Side-chain swaps in a nanobody against thioredoxin 2

The target is thioredoxin 2 from Escherichia coli O6:H1: MNTVCTHCQAINRIPDDRIEDAAKCGRCGHDLFDGEVINATGETLDKLLKDDLPVVIDFWAPWCGPCRNFAPIFEDVAQERSGKVRFVKVNTEAERELSSRFGIRSIPTIMIFKNGQVVDMLNGAVPKAPFDSWLNESL

The starting nanobody, numbered sequentially along its chain, is: QWQLVESGGGLVQAGGSLRLSCTASGFIISRVLVGWYRQTAGNEREWVAFIFVNKSTLYADSVKGRFTISRDNAKNTVYLQMNSLKPEDTAVYYCAADDDRAPDESWGQGTPVTVSS

In silico complex, binder last:
């Protein structure tokens, strides 16, 4: 499988049976599966979407109270699903072009990408249990 | 702080139907996420259904195909249509808005539903 380094965005090829071996990026040496939420910009998002893993994106803004309350839930799930799903965040105030490109009309908006295509979305934050349920159905 | 008021609960036989209402005052319900929850005595509240601003919905596995959440913007009201009711659906039903922040003390009184066999 191909996966994108969370630190330098280099594409890394990993045999599917070696994912749990705590692989490191061949370019920068950073752990490929550190359970962190990846901050994406207009310069990095298209690279991140090339990942063979599903990519879940939280579109948020600093002024958005519900977005800030959801962030810890998103982070917890990212840790739990490390190596199986990529978790990405996009600051819509900083990335107006991305917000426009994906038609973001309310925040938070959470989108699931597979093979670079949107396969599902939520137009609001939910508690962890419904969020997990939604991911299980959509991934 | 604004108010949500639940109504429409009651006693119903298994296989029957009820429609619960959640009416907002002090804010516009179509601008927020609204969820239904339920609680039995001595247990934690469990989520049932959500309706998002864009009217997309999410259901717990236990109610899929039987319950439908909807919104009437003109009445500032969210509904939970409950069909094919089972005794295990017996609970006090609560609605909440922006519910990922709600401490337990922010819940209203709810509307009781009893499903007899």
């Amino acid at each position: 499988m191909n996966t994108v380094c969370t630190h330098c965005q280099a594409i890394n090829r990993i045999p599917d049976d070696r994912i749990e071996d705590a692989a490191k990026c061949g370019r920068c040496g950073h752990d490929l599966f550190d359970g962190e939420v990846i901050n994406a910009t207009g310069e990095t998002l298209d690279k991140l979407l090339k990942d063979d893993l599903p990519v879940v994106i939280d579109f948020w803004a600093p002024w958005c109270g519900p977005c800030r309350n959801f962030a810890p839930i998103f982070e917890d799930v990212a840790q739990e699903r490390s190596g199986k799903v990529r978790f990405v965040k996009v600051n819509t105030e900083a990335e107006r072009e991305l917000s426009s490109r994906f038609g973001i009309r309310s925040i938070p908006t959470i989108m699931i990408f597979k093979n670079g295509q949107v396969v599902d979305m939520l137009n609001g934050a939910v508690p962890k249990a419904p969020f997990d349920s939604w991911l299980n159905e959509s991934l | 702080q604004w108010q949500l008021v639940e109504s429409g609960g009651g006693l119903v036989q298994a296989g029957g139907s009820l429609r619960l209402s959640c009416t907002a005052s002090g804010f516009i319900i179509s601008r927020v996420l609204v969820g239904w929850y339920r609680q039995t005595a001595g247990n934690e509240r469990e989520w049932v259904a959500f309706i998002f601003v864009n009217k997309s919905t999410l259901y717990a596995d236990s109610v899929k195909g039987r319950f439908t959440i909807s919104r009437d913007n003109a009445k500032n009201t969210v509904y939970l249509q409950m069909n094919s009711l089972k005794p295990e659906d017996t609970a006090v039903y609560y609605c909440a808005a922006d519910d990922d922040r709600a401490p337990d003390e922010s819940w209203g009184q709810g509307t009781p539903v009893t499903v007899s066999s």

Every structure and every effect on binding described here is computed rather than measured.

Are F to A at position 50 and N to T at position 54, both in the binder's CDR2, harmful or helpful to the complex? Harmful, by prediction. In the starting design, our first reference, F50 lies against the target's V126, P127 and P130, and N54 hydrogen-bonds to the target's N123. The variant cannot be placed reliably, so its contacts are unknown, and neither swap can be blamed alone. Both are dropped.

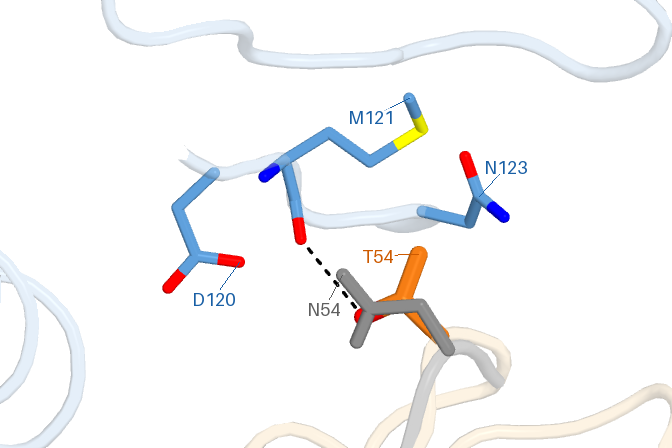
N to T at position 54 near target D120, M121 and N123, with the old binder laid onto the new pose, the old side chain gray, the new one orange and target residues blue. Here and below, any dashes link polar atoms that lie close in one sampled model; the text counts only contacts that most of the models share.

Does L to I at position 58 push the binder's affinity up or down? Down, as modelled. This CDR2 leucine touches the target's helix at P130 and W134, and isoleucine leaves the binding mode uncertain. The two are equally large and similarly hydrophobic, so branching next to the backbone may be a poorer fit. Leucine stays.

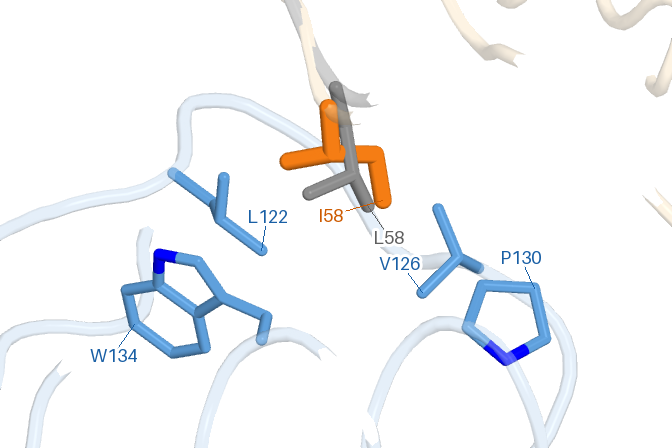
L to I at position 58, with target L122, V126, P130 and W134.

Does L to Y at position 58 disrupt association with the target? Yes, association is predicted to suffer. No dependable arrangement replaces leucine's contact with target P130 and W134. Tyrosine is bulkier and more rigid, and together with the isoleucine result this suggests a site sensitive to shape. The reference is unchanged.

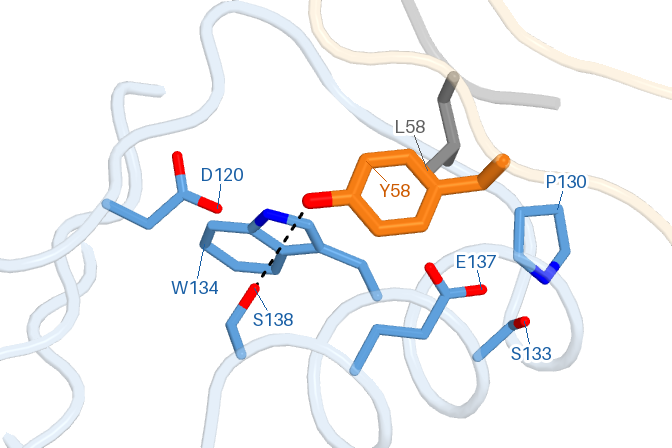
L to Y at position 58, with target D120, P130, S133, W134, E137 and S138.

Do S to K at position 56 and R to W at position 101 do anything to binding at all? Yes, they greatly strengthen predicted binding. In CDR2, S56 has no lasting contact, whereas K56 forms a salt bridge with target D120 and leans on target L122. In CDR3, R101 touches target N69, whereas W101 covers the target's nonpolar I73, V126 and P127.

The binder also shifts: its L33 reaches target G124, its D99 hydrogen-bonds to target N69, and its L58 trades target P130 for L122. Both charge pairing and burial of a large ring plausibly contribute, though their shares cannot be separated. This variant becomes the reference.

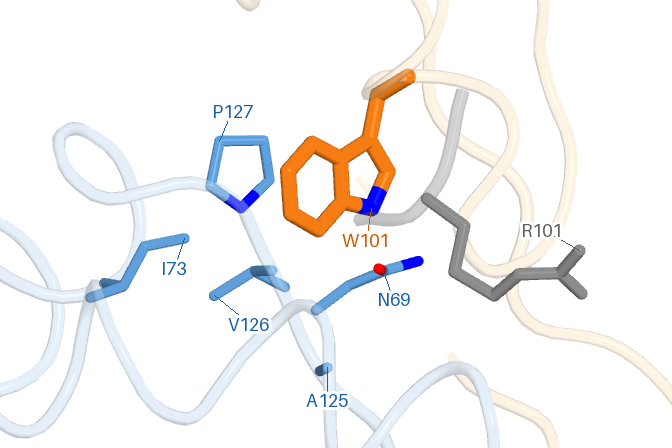
R to W at position 101, with target N69, I73, A125, V126 and P127, and the old binder laid onto the new pose.

Is N to D at position 54 harmful or helpful to the complex? Helpful, the prediction says. Aspartate keeps asparagine's hydrogen bond to target N123, while the binder's L33 and W101 lose touch with target G124 and I73, respectively. A charged acceptor may make a stronger hydrogen bond, but the contacts alone do not explain the gain. D54 joins the reference.

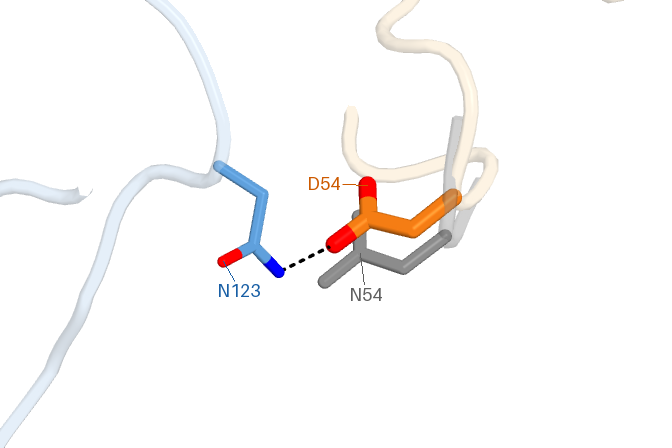
N to D at position 54, with target N123.

Which way do D to K at position 54 and K to S at position 56 move affinity? Sharply down, by computation. The reference uses these positions to bond with target N123 and D120, and the variant finds no convincing placement. Reversing one charge and removing the other probably spoils CDR2's match with this target strand. Neither swap is kept.

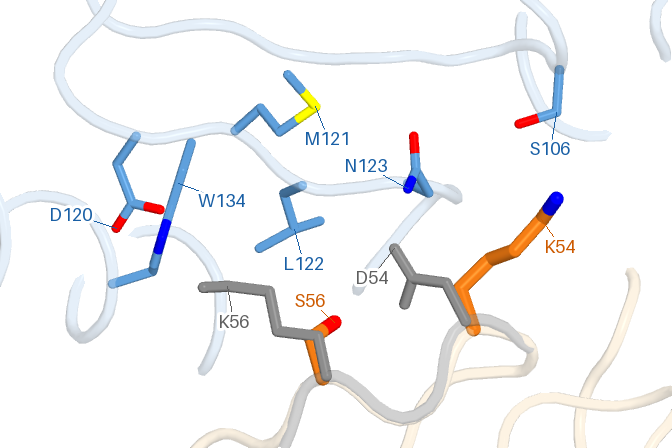
D to K at position 54 and K to S at position 56, with target S106, D120, M121, L122, N123 and W134.

Do F to G at position 52 and A to G at position 102 disrupt association? Yes, modelled association is severely disrupted. F52 in CDR2 spreads across target L122, N123, G124 and V126, while A102 in CDR3 has no regular partner. The variant's contacts cannot be trusted. Losing the ring seems the likelier cause, although either glycine could loosen its loop. The reference stands.

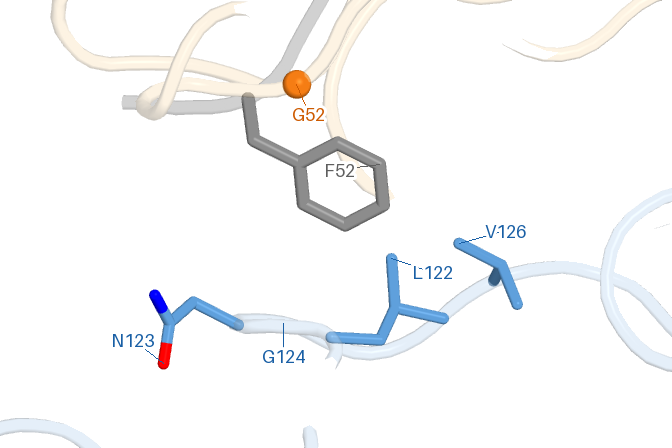
F to G at position 52, with target L122, N123, G124 and V126.

Do F to N at position 52 and D to T at position 54 have any effect on binding? Yes, they are expected to weaken it greatly, and no clear binding mode emerges. A small polar amide is probably a poor substitute for a ring against target L122 and V126, and threonine lacks the carboxylate that bonds to target N123. Both swaps are discarded.

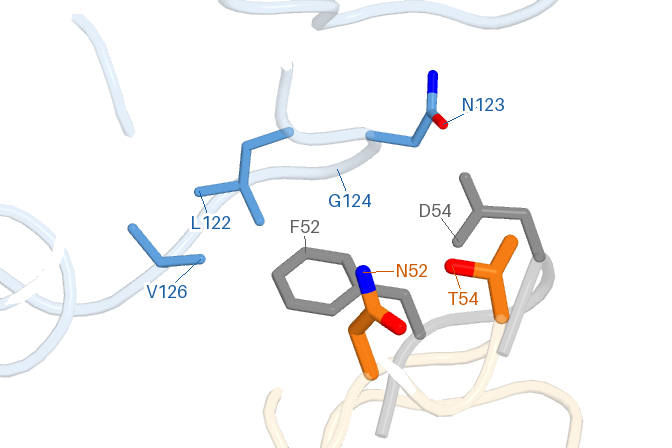
F to N at position 52 and D to T at position 54, with target L122, N123, G124 and V126.

Do K to Q at position 56 and W to R at position 101 harm or help the complex? They are predicted to harm it. Q56 hydrogen-bonds to the backbone of target M121 but gives up lysine's salt bridge to target D120 and contact with L122. Position 101 moves from target P127 to N69, which the binder's D100 now also hydrogen-bonds to. The new polar contacts apparently do not repay the lost charge pair and nonpolar cover, so K56 and W101 remain.

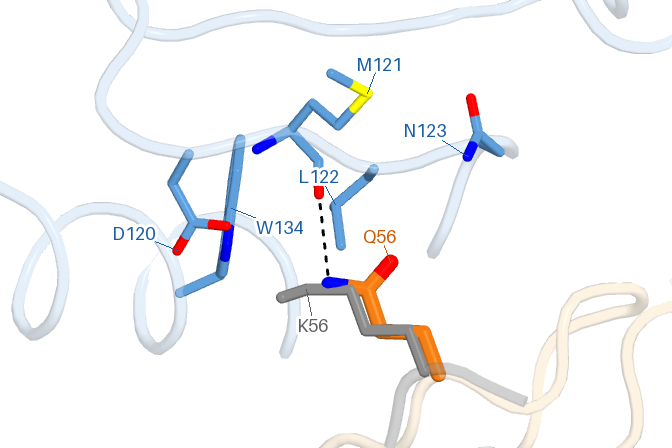
K to Q at position 56, with target D120, M121, L122, N123 and W134.

Do F to V at position 52 and K to N at position 56 raise or lower affinity? They lower computed affinity a great deal, leaving the binder's placement in doubt. Valine is hydrophobic but probably too small to span target L122 through V126 as phenylalanine does. Asparagine, short and neutral, cannot form lysine's salt bridge to target D120. The reference holds.

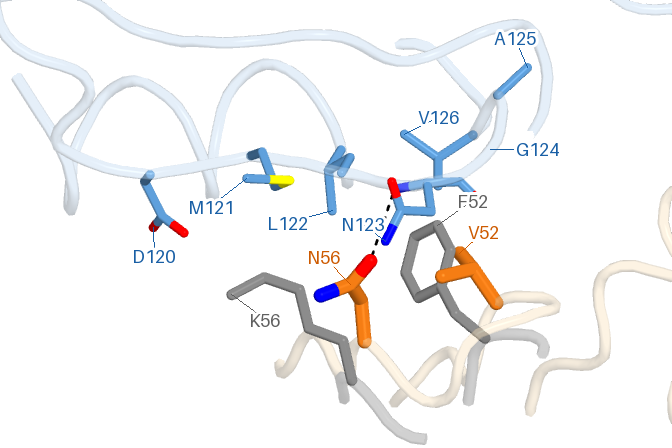
F to V at position 52 and K to N at position 56, with target D120 through V126.

Is association disrupted by D to K at position 54 with W to R at position 101? Yes, badly, according to the prediction. K54 still touches target N123 but loses aspartate's hydrogen bond. R101 finds no stable partner, and target P127 loses contact with both the binder's position 101 and its F50. Giving up a polar bond and nonpolar cover together may explain the size of the fall. Neither swap goes forward.

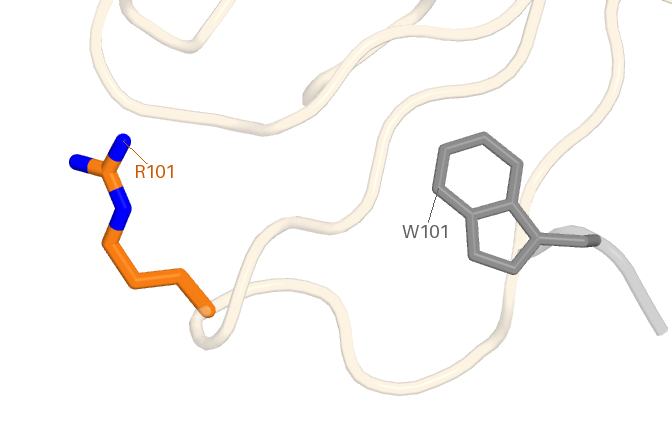
W to R at position 101, with the old binder laid onto the new pose and no target residue close enough to draw.

Does binding respond to F to M at position 52 and L to V at position 58? Yes, it is modelled as much weaker, with no well-defined complex. In the reference, F52 covers the target around L122 and V126, and L58 meets target L122 and W134. Both replacements are nonpolar, but methionine is flexible and valine short, suggesting that hydrophobicity without the matching shape is insufficient. Both are set aside.

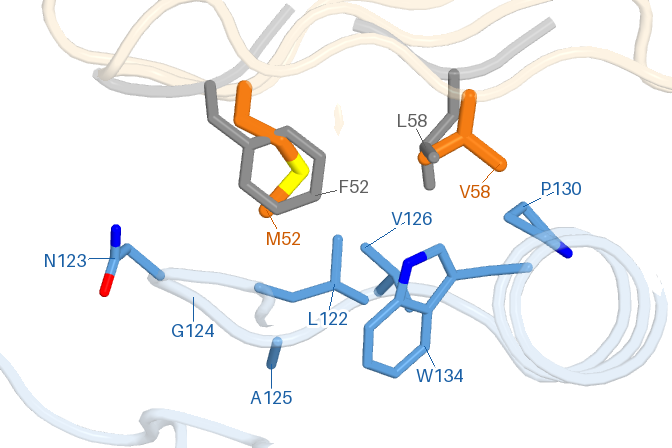
F to M at position 52 and L to V at position 58, with target L122 through V126, P130 and W134.

Is F to V at position 50 harmful or helpful to the complex? Helpful, as computed. Phenylalanine touches target V126, P127 and P130, whereas valine reaches only P130. The binder's L58 moves from target L122 to P130, and its F52 lets go of target N123 and G124. A smaller side chain may let its neighbors settle more comfortably, though the reduced contact does not itself explain the improvement. V50 enters the reference.

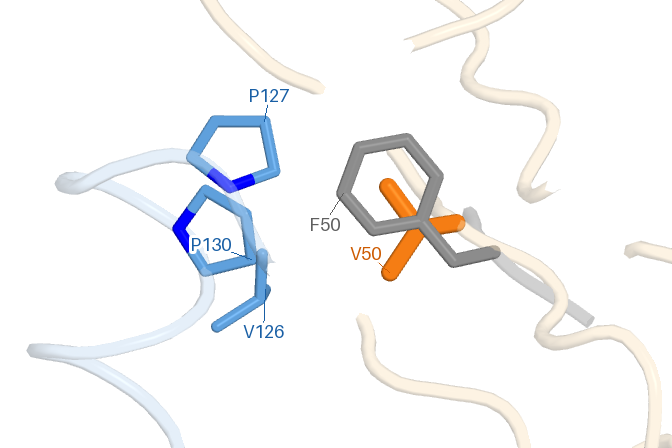
F to V at position 50, with target V126, P127 and P130.

Do K to S at position 56 and D to R at position 100 push affinity up or down? Far down, by prediction, and the variant has no reliable fit. Serine cannot reproduce lysine's salt bridge to target D120 and is probably too short for target L122. D100 in CDR3 only grazes target N69, so losing lysine is the more obvious explanation, but the charge reversal may also matter. The reference is retained.

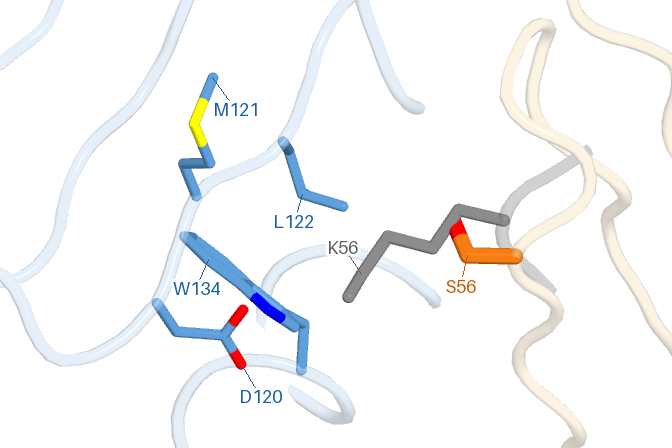
K to S at position 56, with target D120, M121, L122 and W134.

Do L to V at position 33 and P to E at position 103 disrupt association? No, they are predicted to promote it. In CDR1, L33 skims target A125, V126 and P127, while V33 lightly brushes N123 and G124. Position 103 in CDR3 has no persistent contact either way.

Elsewhere, the binder's Y37, F52 and D99 gain contact with target P127, N123 and P66, respectively, while V50 leaves target P130 and D54 loses its hydrogen bond to target N123. The benefit therefore looks indirect, perhaps a resettling of the loops, and cannot be assigned to either swap. Both join the reference.

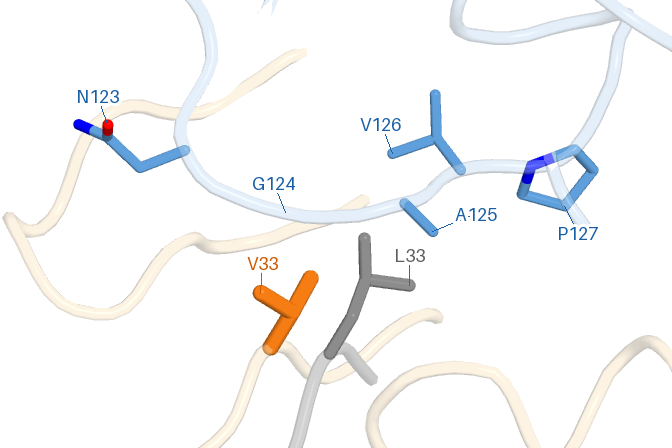
L to V at position 33, with target N123 through P127.

Does L to D at position 58 do anything to binding at all? Yes, it weakens predicted binding. Leucine rests against target W134. Aspartate hydrogen-bonds to target S133 and the W134 backbone but sits near the negative charge of target E137. The binder's K56 and W101 gain hydrogen bonds to the target backbone at M121 and A125, while K56 leaves target L122 and F52 leaves target N123. Repulsion and lost nonpolar contact probably outweigh the added bonds, and leucine is kept.

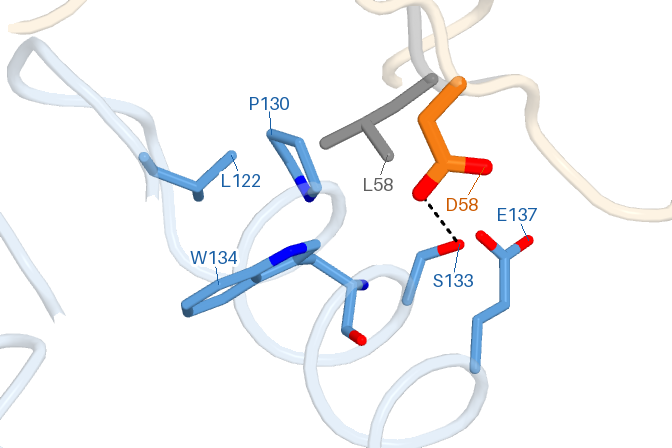
L to D at position 58, with target L122, P130, S133, W134 and E137.

The best design of the series carries V33, V50, D54, K56, W101 and E103. It is predicted to bind far better than the start, with a confidently modelled interface: QWQLVESGGGLVQAGGSLRLSCTASGFIISRVVVGWYRQTAGNEREWVAVIFVDKKTLYADSVKGRFTISRDNAKNTVYLQMNSLKPEDTAVYYCAADDDWAEDESWGQGTPVTVSS

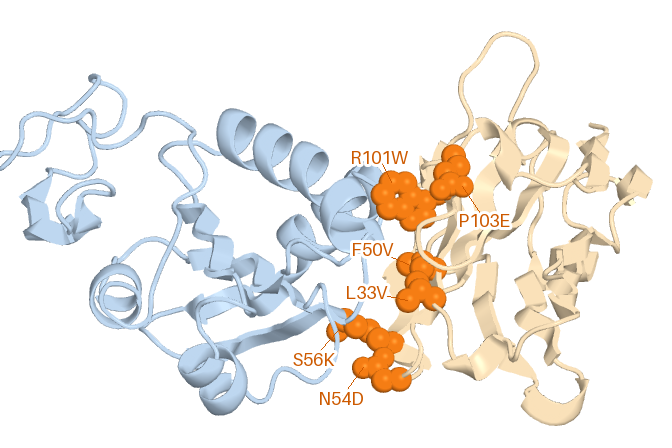
The whole final complex, with the target pale blue, the binder pale orange and side chains that differ from the start as orange spheres.

What, then, does this target want from a binder? The predictions favor a well-shaped nonpolar core: phenylalanine at 52 against target L122, N123 and V126, leucine at 58 against target W134, and tryptophan at 101 across target N69, I73 and A125 through P127. Framework aromatics extend it, with Y37 on target P127 and W47 on target A129, P130 and S133. Around that core they favor complementary polar groups: lysines at 56 and 64 paired with target D120 and E137, and D99 hydrogen-bonded to target N69. They also prefer valine to phenylalanine at 50, aspartate to asparagine at 54, and V33 with E103, although none of these holds a firm contact in the final complex.

The predictions disfavor isoleucine, tyrosine and aspartate at 58. Variants that remove F52, K56 or W101, or put lysine or threonine at 54, also fare worse, though that evidence comes from paired swaps. Extra hydrogen bonds appear to be a poor trade here when they cost a salt bridge or close nonpolar contact.